Substitutions in a minibinder designed against bacterial chorismate mutase

The target is a bacterial chorismate mutase.

Target sequence: MTVVCRGVRGATTVENDTREEILAATEELLELMIAANGLQADDVASVIFTTTPDLVSEYPALAARKLGWLDTALLCGHEMKVPHGLQKCIRILVYWNTAKSIKEIQHIYIKEAVTLRPDKAASAAGRGAGGVSPHSLSSSRNG

Starting binder sequence: SPKEMIRVAAEAVDNGAPDPIAARIMRRQLRRYGGPEEAAHLESLSVEELRRRFRRLRRRYLN

Predicted complex (target, then binder):
């Protein structure tokens, strides 16, 4: 099996712009992404964290350092300020070196960010055609 | 919702997460959604004890 670089997506929200909530929410999201995919820090090329511009109280990348990812290349930024976009949102994009196919990647969307899952709106009939089936990590399969 | 969060956490843990990560996920759910008894002394529990408490939490919310 050939190792390639795959992207793993995650998103979550917080209620308040505080250091504690940003770190806790980012840790929760990253922990779920690690567990769902079997991420090992040595296999991660880099991680990009974004927040919506209304979250400024802390760098979410500190959550990865607190989990022990001290040598991983990390970058924080703000996402585009889109007027109709979700507010108080934290996103994680992990660049992962893996032999897994693109359809085996488990993307994690929790709290208010569940609305950002592309297949959830398109697969109301239960067809997970475009990627990892939501039934393995979400409520769409649980009848 | 609590049900959705617990389902996502359970699926992630069932996928075979290493014990340190699984323990962190389970402690977070037990602290947030467990009653006083289930949330007591989480940092001192073994991963096996955490798994037993988390199974009870899952049954309560996921039936």
């Amino acid at each position: 099996m050939t190792v390639v670089c795959r992207g793993v997506r995650g998103a979550t929200t917080v209620e308040n712009d505080t250091r504690e909530e940003i770190l806790a929410a980012t840790e929760e999201l990253l922990e779920l992404m690690i567990a769902a995919n079997g991420l090992q820090a040595d296999d991660v090329a880099s991680v990009i964290f974004t927040t919506t511009p209304d979250l400024v109280s802390e760098y979410p990348a500190l959550a990865a350092r607190k989990l022990g990812w001290l040598d991983t290349a990390l970058l924080c930024g703000h996402e585009m300020k889109v007027p109709h976009g979700l507010q108080k949102c934290i996103r994680i994009l992990v660049y992962w070196n893996t032999a897994k196919s693109i359809k085996e990647i488990q993307h994690i969307y929790i709290k208010e960010a569940v609305t950002l899952r592309p297949d959830k709106a398109a697969s109301a009939a239960g067809r997970g055609a475009g990627g990892v089936s939501p039934h393995s990590l979400s409520s769409s399969r649980n009848g | 919702s609590p049900k959705e969060m617990i389902r996502v956490a359970a699926e992630a843990v069932d996928n075979g997460a290493p014990d340190p990560i699984a323990a962190r996920i389970m402690r977070r759910q037990l602290r947030r959604y467990g009653g006083p008894e289930e949330a007591a002394h989480l940092e001192s529990l073994s991963v096996e004890e955490l798994r037993r408490r988390f199974r009870r939490l899952r049954r309560r919310y996921l039936n």

All structures and binding changes described here are the predictions of a computational model, not experimental observations.

The first step introduces Met5Arg into the template, meaning the best design so far, which is initially the starting binder. Met5, in the binder's first helix, rests against target Ile110. The predicted outcome for binding is a large decline. The variant cannot be placed reliably on the target, so no contacts can be assigned to Arg5. A long, positively charged side chain may be poorly tolerated so near target Lys111. Met5 is retained.

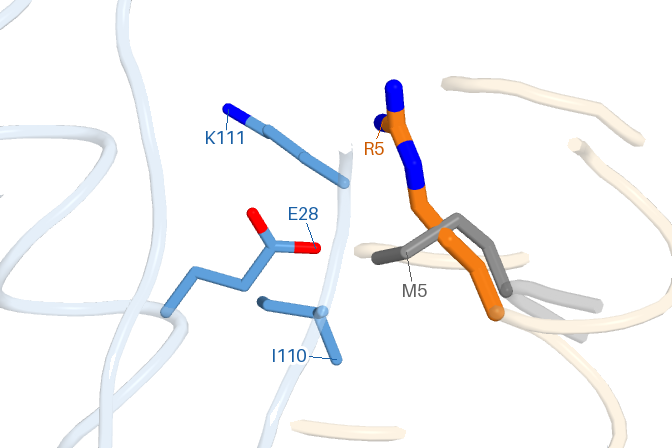
Binder Met5Arg near target Glu28, Ile110 and Lys111, with the old side chain in gray, the new one in orange and target residues in blue. Throughout, dashed lines are the polar contacts of just the one model drawn; only those that persist from model to model count as bonds in the text.

The next substitution, Glu4Asn, replaces a first-helix glutamate that only grazes target Val114. Its effect on modelled engagement of the target is an improvement. Asn4 forms a hydrogen bond to the backbone of target Tyr109, in a loop. Elsewhere, binder Val8 gains contact with target Ile108, and binder Ala12 with target Ala35 and Ala36. In the second helix, binder Arg24 loses its salt bridge to target Glu27 and its contact with target Leu67, while binder Ile25 parts from target Glu31. The short, neutral amide probably anchors the first helix to the loop and helps it settle against the target. Asn4 enters the template.

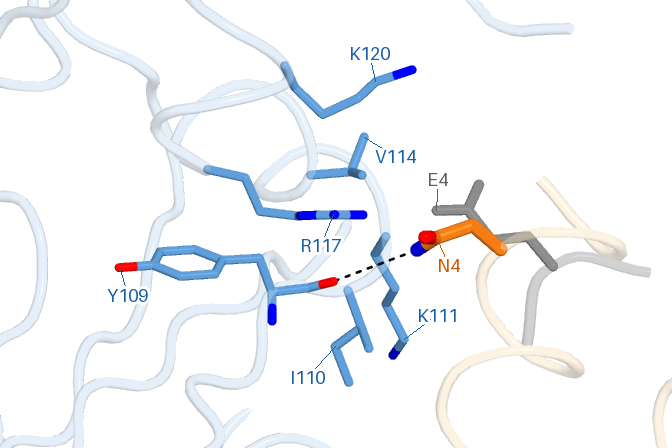
Binder Glu4Asn, with target residues including Tyr109, Val114 and Arg117.

Met5Arg is then tried alongside Asn4, with binder Met5 still lying against target Ile110. Binding drops sharply, according to the model. Again no dependable arrangement of the complex emerges, which suggests that the neighbouring hydrogen bond cannot offset the size or charge of arginine here. The template is unchanged.

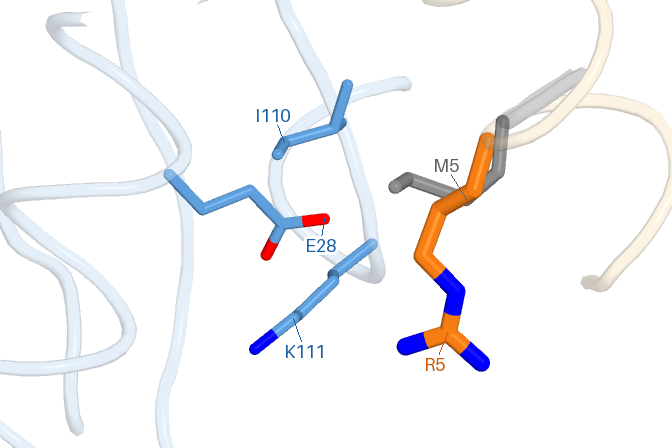
Met5Arg in the Asn4 binder, beside target Glu28, Ile110 and Lys111.

Met5Trp exchanges the same methionine, in contact with target Ile110, for a large aromatic residue. The computed outcome is a steep decline in binding. The position of the binder on the target becomes uncertain. Hydrophobic character alone appears insufficient at this site, and the rigid indole ring may be too bulky for it. The substitution is discarded.

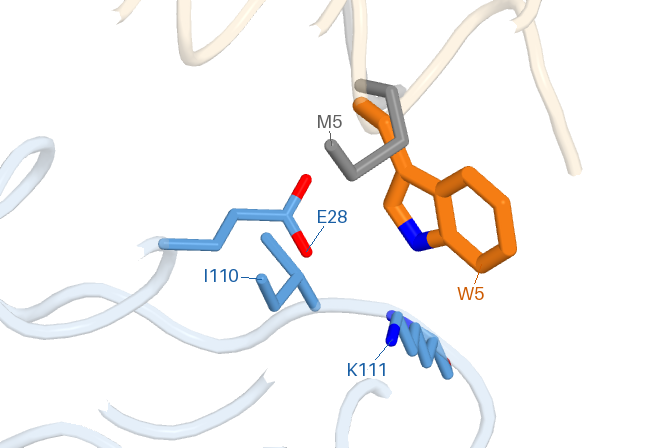
Binder Met5Trp beside target Glu28, Ile110 and Lys111.

Further along the binder's first helix, Asn15Ile replaces a residue that hydrogen bonds to the backbone of target Ala35 and Ala36 and also lies against Ala36. The result for predicted engagement is a large loss. Ile15 still touches target Ala36, but the hydrogen bonds are gone. These alanines lie near the end of a target helix, where backbone carbonyls are typically free to accept hydrogen bonds. An amide can donate to them and a hydrocarbon side chain cannot, which is the likely reason for the loss. Asn15 stays.

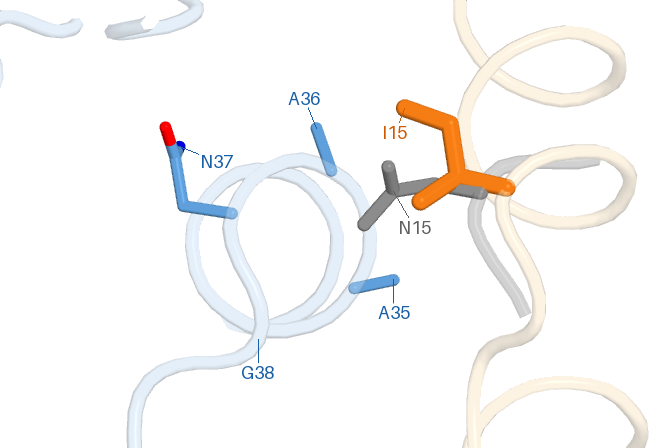
Binder Asn15Ile with target Ala35, Ala36, Asn37 and Gly38.

Lys3Arg alters a first-helix residue that has no persistent contact with the target. Binding holds roughly steady in the model. Arg3 finds no lasting partner either, so exchanging one basic side chain for another presumably leaves the interface undisturbed. The template keeps Lys3.

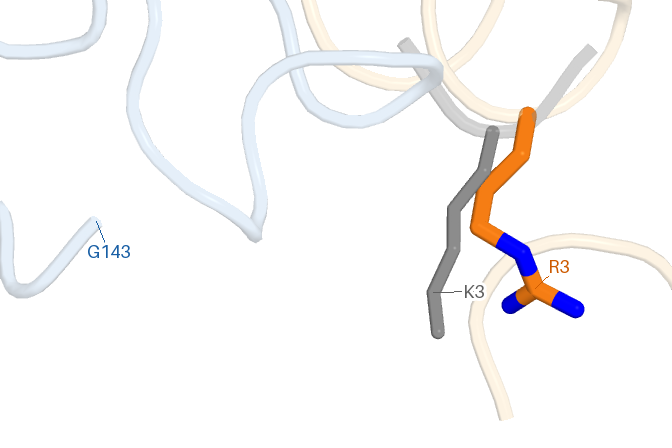
Binder Lys3Arg with target Gly143.

In the binder's second helix, Arg28Glu reverses the charge of a residue that lies against target Glu28 and forms a salt bridge with target Glu31. The predicted outcome is a large decline in binding. No reliable bound structure is obtained. The substitution probably both removes the salt bridge and sets a carboxylate against the acidic patch of target Glu27, Glu28 and Glu31. Binder Arg28 is retained.

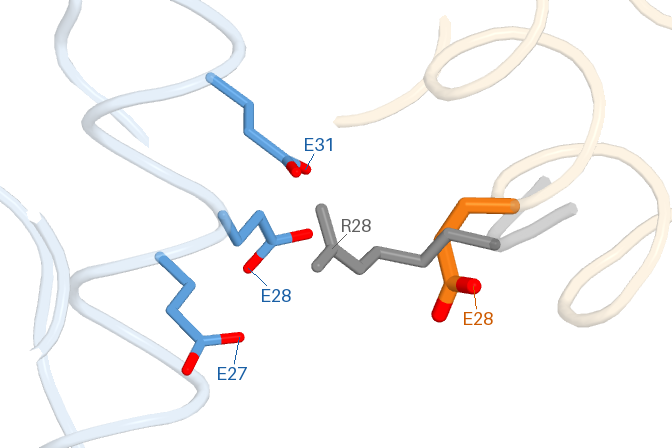
Binder Arg28Glu with target Glu27, Glu28 and Glu31.

Asn4Leu replaces the binder amide that bonds to the backbone of target Tyr109 with a nonpolar side chain of similar size. The effect on computed engagement is a loss. Leu4 leans on target Val114 without the hydrogen bond, and the binder shifts, bringing its Ile21 against target Ile34 and its Ile25 against target Glu31. The added packing apparently does not repay the lost bond. Since the original glutamate also lacks that bond, the preference seems to be for a short hydrogen bond donor. Asn4 remains.

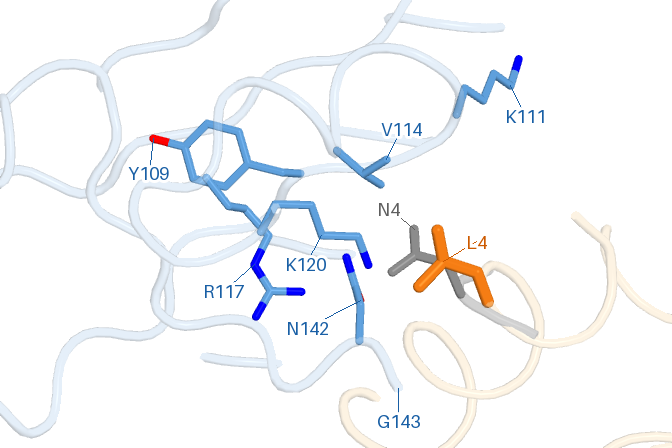
Binder Asn4Leu, with target residues including Tyr109, Val114 and Arg117.

Ile21Leu changes a second-helix residue that makes only glancing contact with target Glu31, Ile34 and Ala35. Binding rises, according to the model. Leu21 sits firmly against those same residues. Binder Met5 also gains contact with target Glu28 and Lys111, and binder Arg24 recovers its salt bridge to target Glu27. Leucine branches further from the backbone than isoleucine and may fit this face of the target helix more closely; its greater helix propensity could also contribute. The template now carries Asn4 and Leu21.

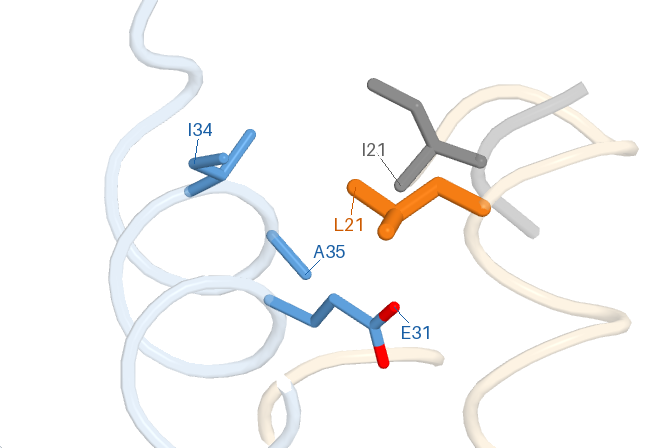
Binder Ile21Leu with target Glu31, Ile34 and Ala35.

Ala12Trp enlarges a first-helix residue whose methyl group meets target Ala35 and Ala36. The modelled outcome for binding is a large decline. The variant has no well-defined placement on the target. Alanine facing alanine implies a close approach of the helices, which probably leaves no room for tryptophan. Ala12 is kept.

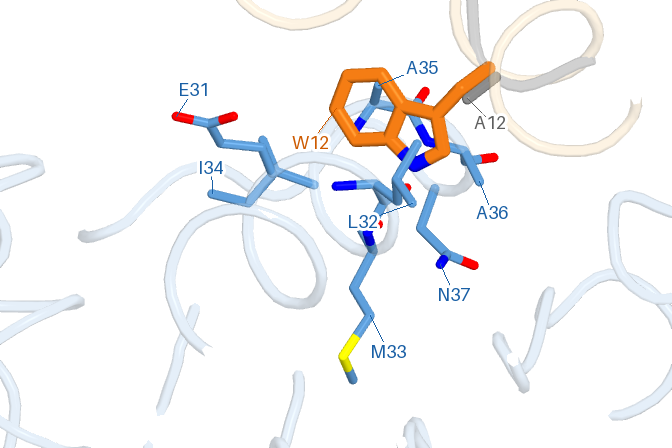
Binder Ala12Trp superimposed on the template's bound position, with target residues Glu31 through Asn37.

At the binder's N terminus, Ser1Asn replaces a residue that brushes Arg141, Asn142 and Gly143 at the end of the target chain. Predicted engagement shows essentially no change. Asn1 makes no sustained contact, suggesting that the faint interaction between the chain ends contributes little. Ser1 stays in the template.

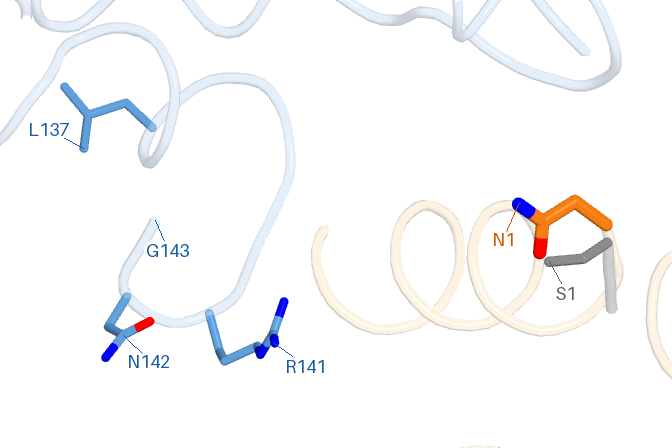
Binder Ser1Asn with target Leu137, Arg141, Asn142 and Gly143.

Arg7Val removes the charge from a first-helix position with no stable partner on the target. Computed binding holds about level. Val7 also lacks a partner, although the binder moves: its Asn4 gains contact with target Val114, its Asn15 stops packing against target Ala36, and its Arg24 loses the salt bridge to target Glu27. These differences may be minor or may cancel. The substitution is not adopted.

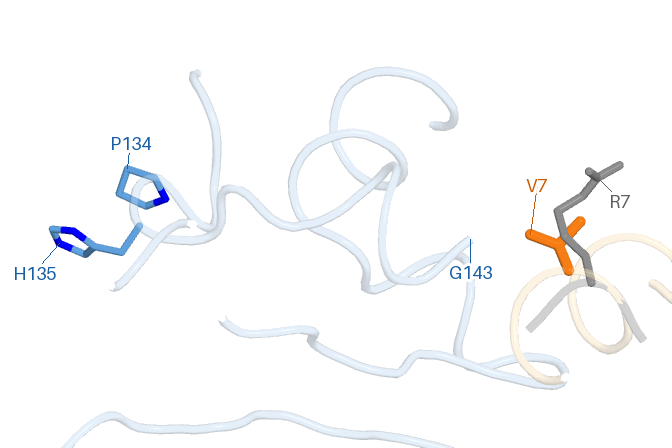
Binder Arg7Val with target Pro134, His135 and Gly143.

Met5Glu places an acidic residue where the binder's methionine now touches target Glu28, Ile110 and Lys111. The predicted outcome for binding is an improvement. The binder shifts, and Glu5 lies against target Lys111, out of contact with Ile110 and near the like charge of target Glu28. Binder Arg24 and Arg28 lose salt bridges to target Glu27. These contacts do not readily explain the gain. One possibility is that a moderately sized acidic side chain complements target Lys111, whereas arginine repels it and tryptophan crowds the site, although no salt bridge from Glu5 is seen. Glu5 joins Asn4 and Leu21 in the template.

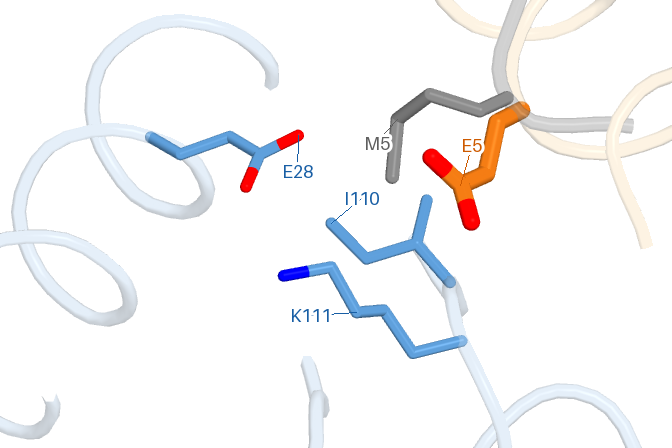
Binder Met5Glu beside target Glu28, Ile110 and Lys111.

Arg58Val falls in the binder's third helix, where the arginine has no lasting contact with the target. Modelled engagement is about the same. Val58 is likewise clear of the target, probably too distant to influence the interface. Arg58 is retained.

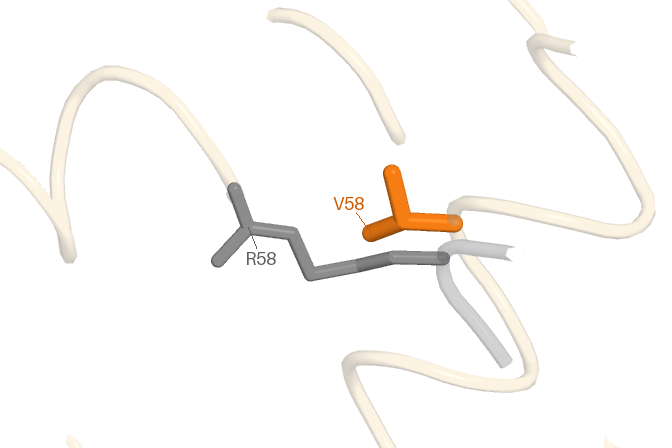
Binder Arg58Val, with no target residue near enough to be shown.

Lys3Arg is tried on the updated template, in which Lys3 still has no consistent target partner. Binding holds steady, per the model. Arg3 again stays out of the interface, in keeping with the earlier step at this position, and the template is unchanged.

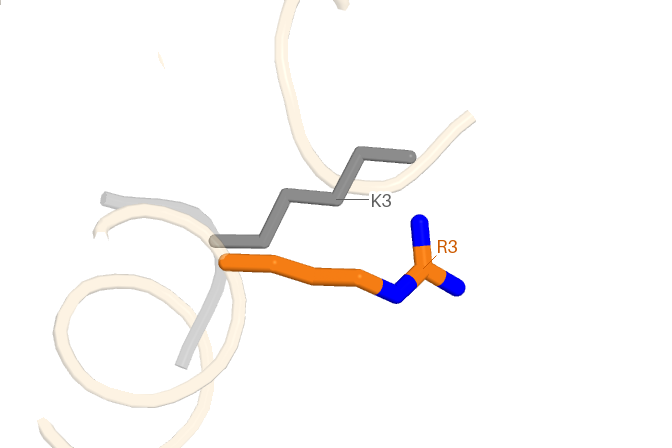
Binder Lys3Arg, with no target residue within drawing range.

Arg7Gln neutralizes a binder residue that now lies near the like charge of target Arg117. The predicted outcome is no appreciable change in binding. Gln7 avoids that pairing but makes no stable contact of its own, so any repulsion between the flexible arginines is probably weak. Arg7 is kept.

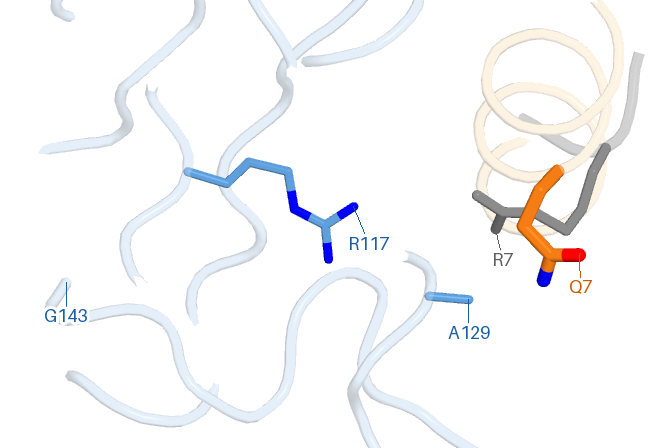
Binder Arg7Gln with target Arg117, Ala129 and Gly143.

The best design overall is Glu4Asn/Met5Glu/Ile21Leu. It is predicted to bind far better than the starting binder, and its interface is modelled with confidence.

Final binder sequence: SPKNEIRVAAEAVDNGAPDPLAARIMRRQLRRYGGPEEAAHLESLSVEELRRRFRRLRRRYLN

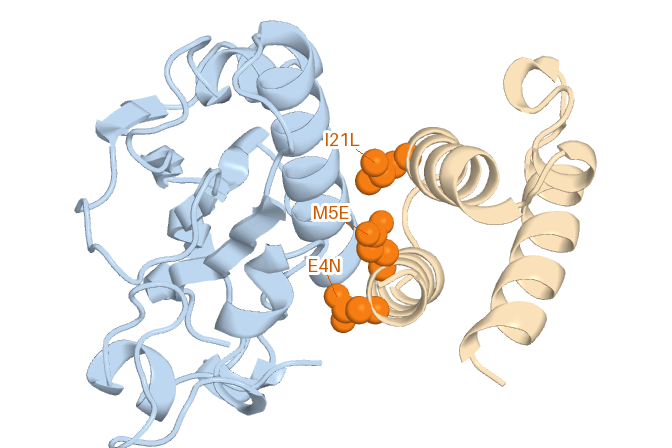
The whole final complex, with the target in pale blue, the binder in pale orange and the Glu4Asn/Met5Glu/Ile21Leu side chains as orange spheres.

The predictions favor a binder whose first two helices cover the target helix from Glu28 to Asn37 and the target loop from Ile108 to Lys111. Asparagines at binder positions 4 and 15 tie the first helix to the target backbone, at Tyr109 and at Ala35 and Ala36 respectively, and in the final design Asn4 also hydrogen bonds to target Arg117. Between them, position 12 appears to need a small residue such as alanine. Leucine is preferred to isoleucine at position 21, and glutamate to methionine at position 5, beside target Lys111.

Binder Val8, against target Leu32, Ile108 and Ile110, supplies further nonpolar contact, as do binder Ala17 on target Ala35 and binder Ile25 on target Leu32, although none of these is varied. Basic residues on the second helix match the target's acidic patch: binder Arg24 and Arg28 pair with target Glu31, and binder Arg32 with target Glu28. Of these, only Arg28 is tested directly.

The predictions disfavor nonpolar replacements for the anchoring asparagines, tryptophan at binder position 5 or 12, arginine at position 5 and a negative charge at position 28. The substitutions tried at binder positions 1, 3, 7 and 58 make little difference to expected binding.